The starting design is a 69-residue minibinder that lays three β-strands and their adjoining loops against a thiolase from Pseudomonadota.

Target sequence: MPYLPDTVPAPHVDDVNGPFWEHCNDRRLAFQQCGDCRTLVHPPLPVCPRCQSLDRQWRQAPDEAIVFSFTWAHTAAHDSVRESLPYNIVLVEFPSLPGVRLISNVLDVAPGELSIGDPLRLAWDANGEAGQMLPRFRKRES

Starting binder sequence: GYSYQVVVFYDPRAENDYKYFVVVVLFDEDTLSLTKFEEMSGVSKKEAKEVAEELKRIFGASDVIVVEN

Modelled complex:
């Protein structure tokens, strides 16, 4: 039996979200786009939430982003993150690709060094042994 | 491993008292990567905290993280 309620999807890569992560391994941040109504969505869905199309395409995002909203976690949910406290949780948006936002982290900043509207640039982070490329961000000079 | 977290964000573009949104995120504890799972928007701060605690119970989330501003 899974640990999670039946209504909660598994935390693993699956057929629906797999292409997002494969693009990341190619250092491409790409968001799912409906082939019929052009709605952008993230995280990926098997069906377009606007028009119910099954035609799922992928649109590469620009490297430039901004901080839409953010917070800081000050308590460890798990022992593995205790040495990383405090860590930020940032919702980023892309001015030149409106309609999607990505939850990520901004590297090399301390509390007090993030503000809404801060300009960001995509930065690729290899997670060490696994080699999966993860999209992170760094503050950009204005 | 993976866990759920519930995050309350401030919406900088809201023009009324419903300035918060609540996101259930799937958290990869090894990489600190986050994936949005669910979102509820257009609530007051009080409502956001109440919804976040309910979502914590529903998803078995490890934490509720509320914006500090």
């Amino acid at each position: 039996m899974p640990y999670l309620p039946d209504t909660v999807p598994a935390p693993h890569v699956d057929d629906v979200n797999g292409p997002f992560w494969e693009h990341c391994n190619d250092r491409r941040l790409a968001f799912q786009q409906c082939g019929d109504c052009r709605t952008l969505v993230h995280p990926p869905l098997p069906v377009c939430p606007r028009c119910q199309s099954l035609d799922r395409q992928w649109r590469q995002a620009p490297d430039e982003a901004i901080v839409f909203s953010f917070t800081w976690a000050h308590t460890a949910a798990h022992d593995s993150v205790r040495e990383s406290l405090p860590y930020n949780i940032v919702l980023v948006e892309f001015p030149s690709l409106p309609g999607v936002r990505l939850i990520s982290n901004v590297l090399d900043v301390a509390p007090g060094e993030l503000s809404i509207g801060d300009p960001l640039r995509l930065a690729w982070d290899a997670n060490g042994e696994a080699g999966q490329m993860l999209p992170r961000f760094r503050k950009r000079e204005s | 491993g993976y866990s759920y977290q519930v995050v309350v964000f401030y919406d900088p573009r809201a023009e009324n008292d419903y300035k918060y949104f609540v996101v259930v995120v799937l958290f990869d504890e090894d990489t600190l990567s986050l994936t949005k799972f669910e979102e509820m928007s257009g609530v007051s701060k009080k409502e956001a905290k109440e919804v976040a605690e309910e979502l914590k119970r529903i998803f078995g989330a490890s934490d509720v993280i509320v914006v500090e501003n």

The binder's first strand meets the target strand that carries F68, S69 and F70, while its third strand covers target I89, I103 and L134. Binder Y2 and Y4 lie against the target's N-terminal loop, and the binder's C-terminal tail runs along target T71 to T75. All structures and outcomes here are computed, and none has been confirmed by experiment. Each candidate is compared with the template, the best design up to that point. Mutations always refer to the binder, and target residues are identified as such.

The first candidate carries F37N, in the third strand, where the phenylalanine rests against target P9. The mutation is predicted to reduce affinity and is set aside. The asparagine only grazes target T39, and the whole binder shifts, separating E29 from target H78 and L34 from target I103. This rearrangement may matter more than any single contact at position 37.

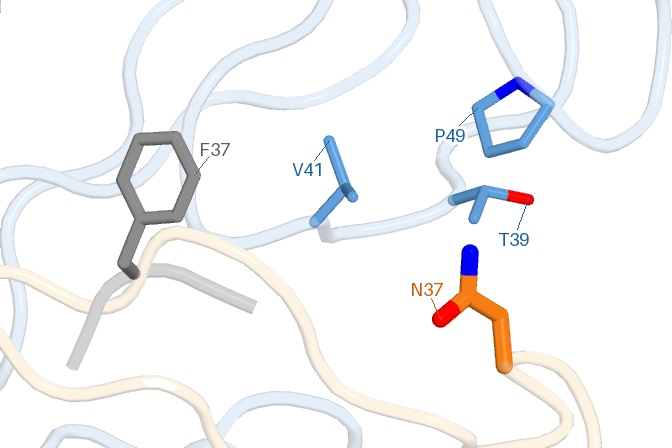
F37N near target T39, V41 and P49, with the old binder laid onto the new pose and the old side chain in gray, the new one in orange and target residues in blue. These views use one predicted model apiece and draw its polar contacts as dashes; the text goes by what most predictions agree on, which may be fewer bonds.

P12F alters the loop after the first strand, where proline contacts target F68 and I116. In essence, it pushes predicted binding downward. Phenylalanine keeps both partners, although binder E68 loses its hydrogen bond to target H74. The local contacts do not explain the decline, but proline's rigidity may help to shape this loop.

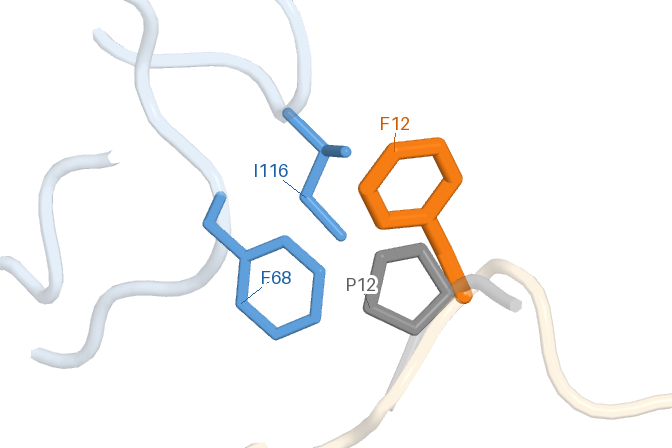
P12F beside target F68 and I116.

In the tail, V66Y replaces a valine that only brushes target T71. The model marks this candidate as probably a worse binder. The backbone at position 66 now forms a hydrogen bond to target T71, while binder T35 loses contact with target P43. The ring finds no partner of its own, so its bulk apparently offers little.

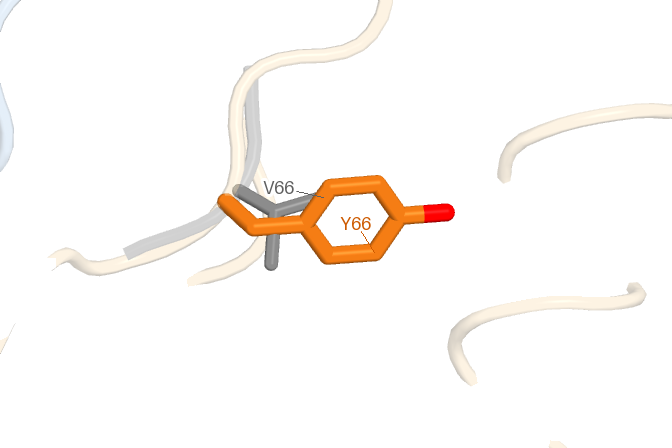
V66Y, with no target residue close enough to be drawn.

V66P exchanges the same valine, with its marginal contact to target T71, for proline. It leaves the design a stronger predicted binder and becomes the template. The backbone bond to target T71 appears again, binder Y2 gains a hydrogen bond to target E129 and V7 reaches target I89, though D63 releases target T75. Since tyrosine also permits the T71 bond, the advantage more plausibly comes from proline holding the tail in a suitable conformation.

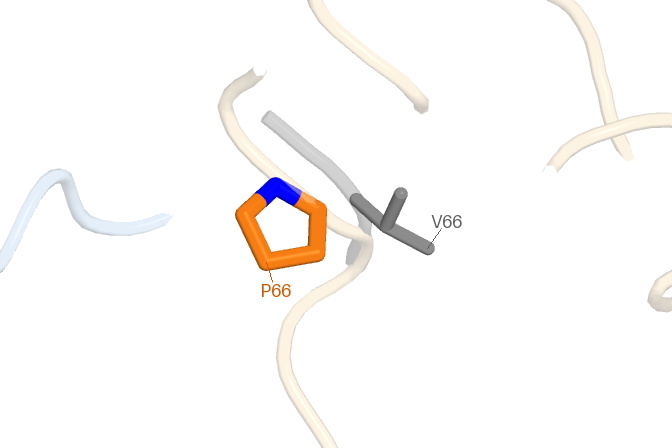
V66P, with no target residue near enough to appear.

F27Q removes a second-strand ring that lies against target V81 and Y87. Its computed effect is to lower affinity. Glutamine forms a hydrogen bond to target Y87 but gives up the nonpolar packing, and binder Y2 loses its bond to target E129. A polar contact seems a poor exchange for covering this hydrophobic patch.

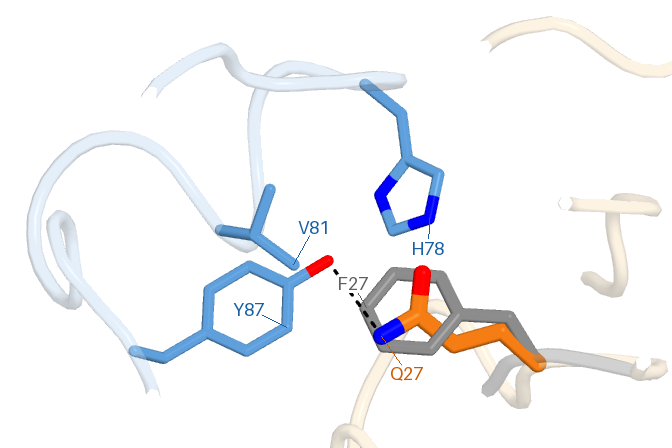
F27Q with target H78, V81 and Y87.

The next candidate combines D11A and F37V. The aspartate, in the first strand, makes only slight contact with target F68, and F37 has no persistent partner in this template. Together the mutations move predicted binding upward, and both are carried forward. A11 settles against target F68, which binder P12 and R13 vacate, while V37 remains unengaged. Binder V23 and L32 gain contacts with target I103 and V81. A small nonpolar group should suit an aromatic surface better than a carboxylate does, but neither mutation can be credited separately.

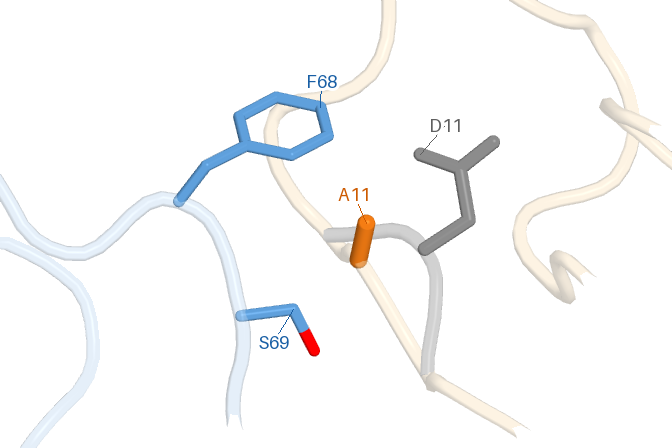
D11A next to target F68 and S69.

L26V and V67A shorten a second-strand leucine that contacts target P11 and a tail valine that skims target T71. The pair is probably neutral for predicted binding, and the template stands. Both smaller residues keep the contacts of their predecessors. Elsewhere, binder E68 trades target H74 for F70 and T71, and binder L32 trades packing with target V81 for a backbone bond to N105, exchanges that may roughly cancel.

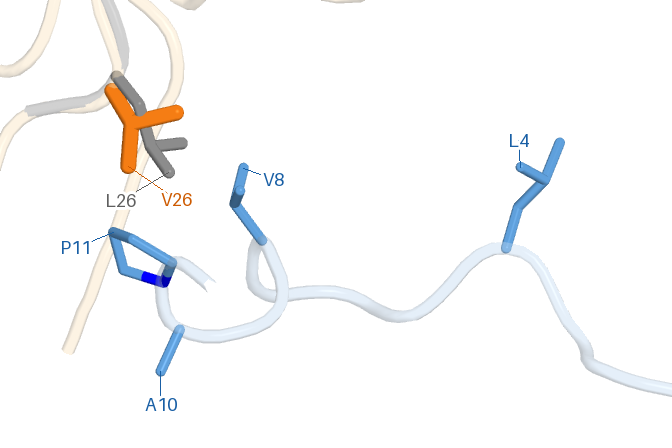
L26V with target L4, V8, A10 and P11.

Y2G is paired with L34V. The tyrosine, in the first strand, lies against target P11, and the leucine, in the third, spans target I89 and I103. These mutations leave a far weaker predicted binder. Glycine makes no lasting contact, valine reaches only I103, and binder I65 also loses target I89. Stripping nonpolar surface from separate parts of the interface is a likely cause, although the share of each mutation is unknown.

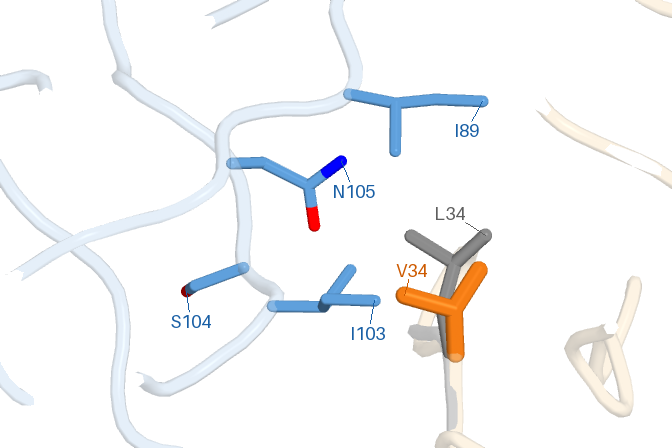
L34V with target I89, I103, S104 and N105.

S33F changes a third-strand serine that lies at the edge of contact with target N105, L134 and R136. The mutation is predicted to enhance affinity and enters the template. The new ring fits against target W21, L134, P135 and R136, with no other contacts changing. It probably fills a largely hydrophobic site that serine is too small to occupy.

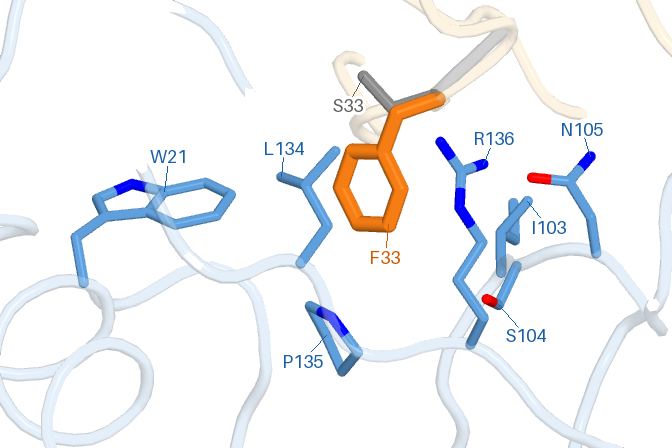
S33F among target W21, I103, S104, N105, L134, P135 and R136.

Y4F removes the hydroxyl from a first-strand tyrosine resting on target V8. Expected binding stays essentially where it was, and tyrosine is retained. Phenylalanine makes the same contact, which suggests that the ring does the work.

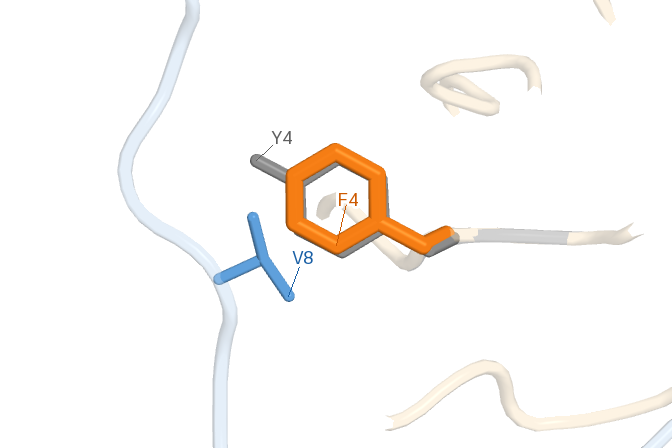
Y4F beside target V8.

L34I substitutes an isomer for the leucine that bridges target I89 and I103. By prediction, this is probably a worse binder. Isoleucine still touches both residues, so the contacts alone give no explanation. Branching closer to the backbone may fit this site less well, a reading also compatible with the candidate that carried valine here.

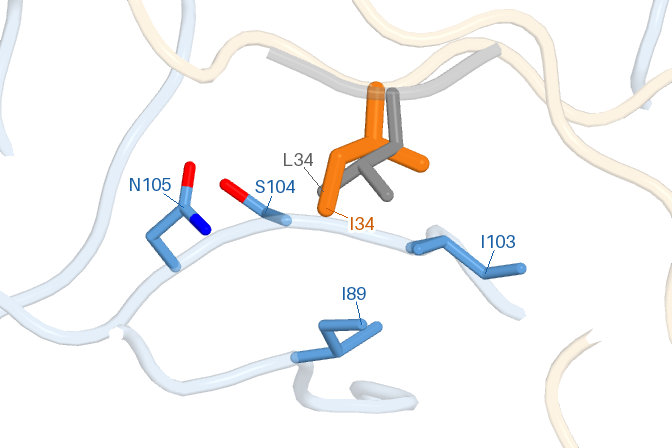
L34I with target I89, I103, S104 and N105.

R13P and E68F are introduced together. The loop arginine contacts target I116, while the tail glutamate lies along target W72 and H74, with a hydrogen bond to H74 and a backbone bond to target T71. The pair leaves the design weaker in the model. P13 falls out of contact, and the new phenylalanine keeps the backbone bond but turns toward target F70 and I116. Binder F21 and V23 also lose target F68 and I103. The new aromatic contacts apparently fail to offset these losses, which cannot be assigned to either mutation alone.

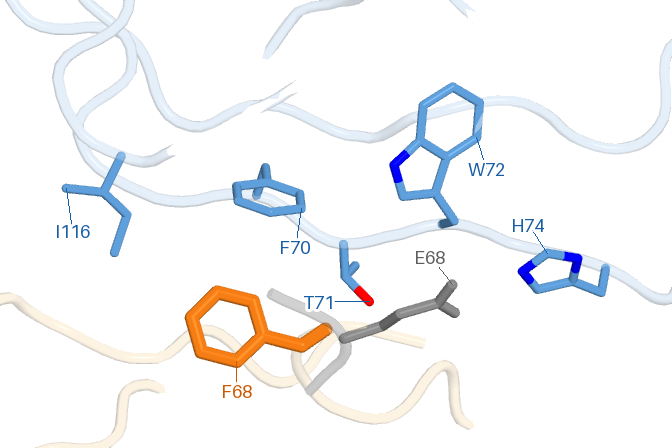
E68F with target F70, T71, W72, H74 and I116.

R13E reverses the charge of the arginine that rests against target I116. The predicted effect is a loss of affinity. Glutamate contacts target F68 instead, and binder E29 and L32 lose their respective holds on target S80 and V81. Arginine's long aliphatic stem may suit this nonpolar neighbourhood better than a shorter acidic side chain.

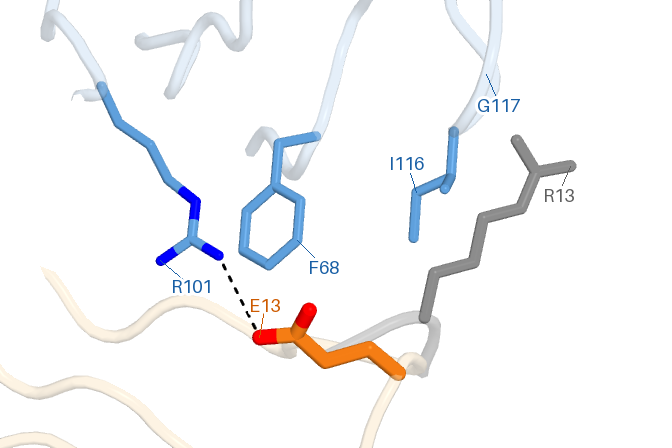
R13E with target F68, R101, I116 and G117.

V8D places a charge in the binder's first strand, at a valine that only lightly touches target T71. It drives predicted binding sharply downward. The model no longer settles on a reliable arrangement of the complex, so new contacts cannot be described. Aspartate favors β-strands poorly and is costly to bury, so it may disturb the strand that presents binder V7, F9 and Y10.

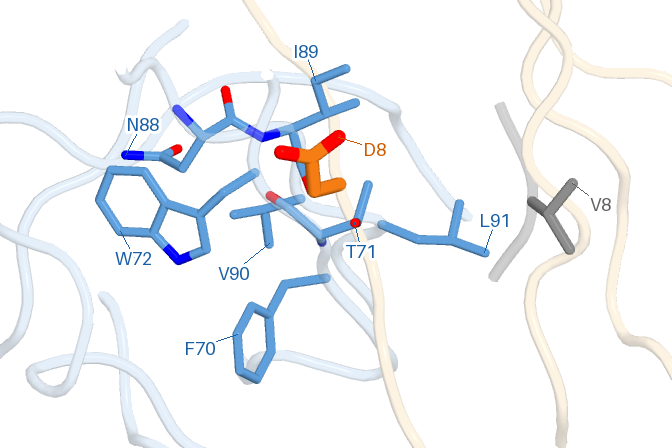
V8D laid onto the earlier design's pose, with target F70, T71, W72, N88, I89, V90 and L91.

R57P falls in the binder's helix, where arginine has no regular contact with the target. It is computed to be a probably neutral change and is not adopted. Proline likewise stays clear of the interface. Because proline usually disrupts helices, this result should not be taken as evidence that the fold is equally stable.

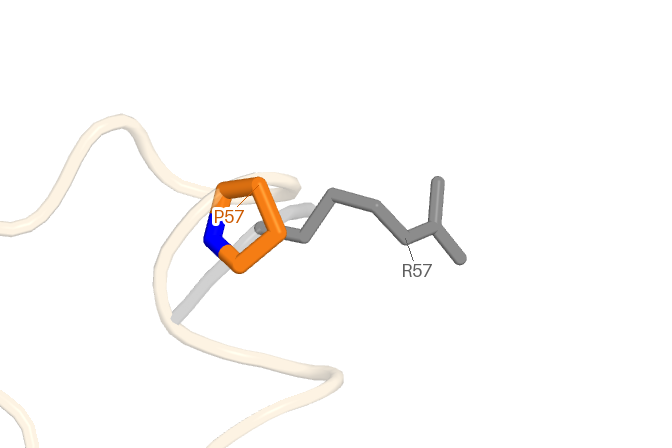
R57P, with no target residue within drawing range.

F33Y adds a hydroxyl to the ring seated against target W21, L134, P135 and R136. It leaves an about equally good predicted binder, and the template keeps phenylalanine. Tyrosine preserves these contacts except that with R136, suggesting that the site chiefly rewards an aromatic ring.

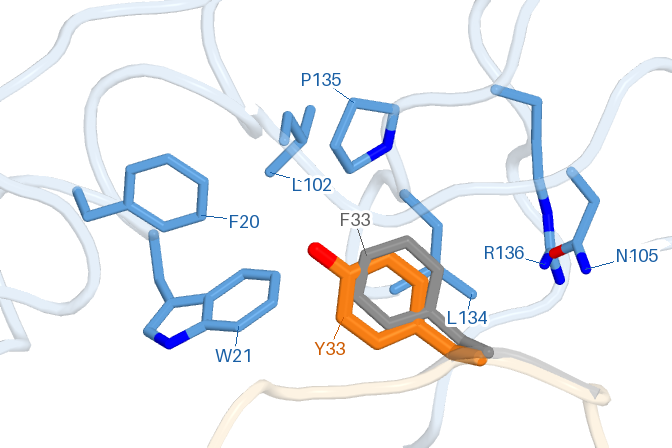
F33Y among target F20, W21, L102, N105, L134, P135 and R136.

Y10K replaces a first-strand tyrosine whose backbone forms a hydrogen bond to target S69. The mutation is expected to reduce affinity. Lysine keeps that bond, but binder A11 loses target F68, which P12 takes up, and binder R13 loses target I116. Tyrosine may therefore act indirectly, by steadying the end of the strand and the following loop.

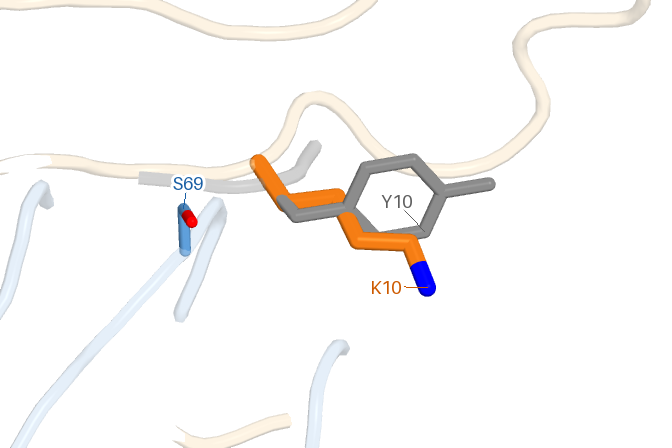
Y10K beside target S69.

The best design overall carries D11A, S33F, F37V and V66P. Its modelled interface is confident, and its predicted binding is far better than that of the starting design.

Final binder sequence: GYSYQVVVFYAPRAENDYKYFVVVVLFDEDTLFLTKVEEMSGVSKKEAKEVAEELKRIFGASDVIPVEN

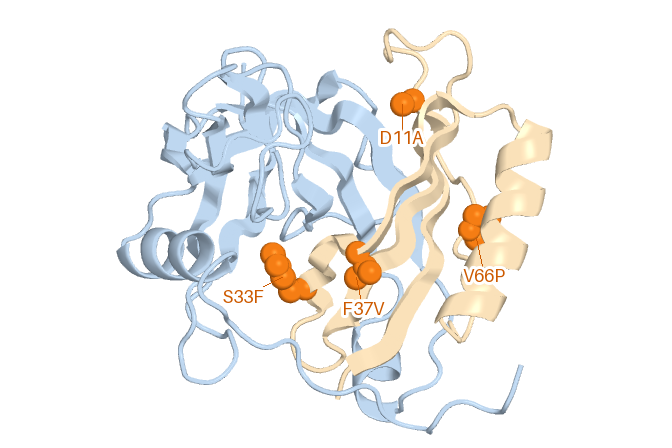
The final complex, with the target in pale blue, the binder in pale orange and the side chains that differ from the start as orange spheres.

For this target, the predictions favor nonpolar packing supported by backbone hydrogen bonds. They favor an aromatic ring at binder position 33 against target W21, L134 and P135, leucine at 34 across target I89 and I103, and phenylalanine at 27 over target V81 and Y87. Along the first strand, Y2 and either tested ring at position 4 cover the target's N-terminal loop, while F9, which was never varied, lies against target F70, I89 and L91. Tyrosine at 10, proline at 12 and arginine at 13 are preferred to the replacements tried, and alanine at 11 fits against target F68, though its benefit is seen only together with valine at 37. In the tail, proline is favored at 66, with E68 beside target W72 and H74.

The predictions argue against aspartate at position 8 and against shrinking positions 2 and 34 together, which bring the largest losses. They also disfavor the polar replacements tried at 27 and 37, isoleucine at 34, and large rings at 12 and 66, where added bulk reaches no new target surface.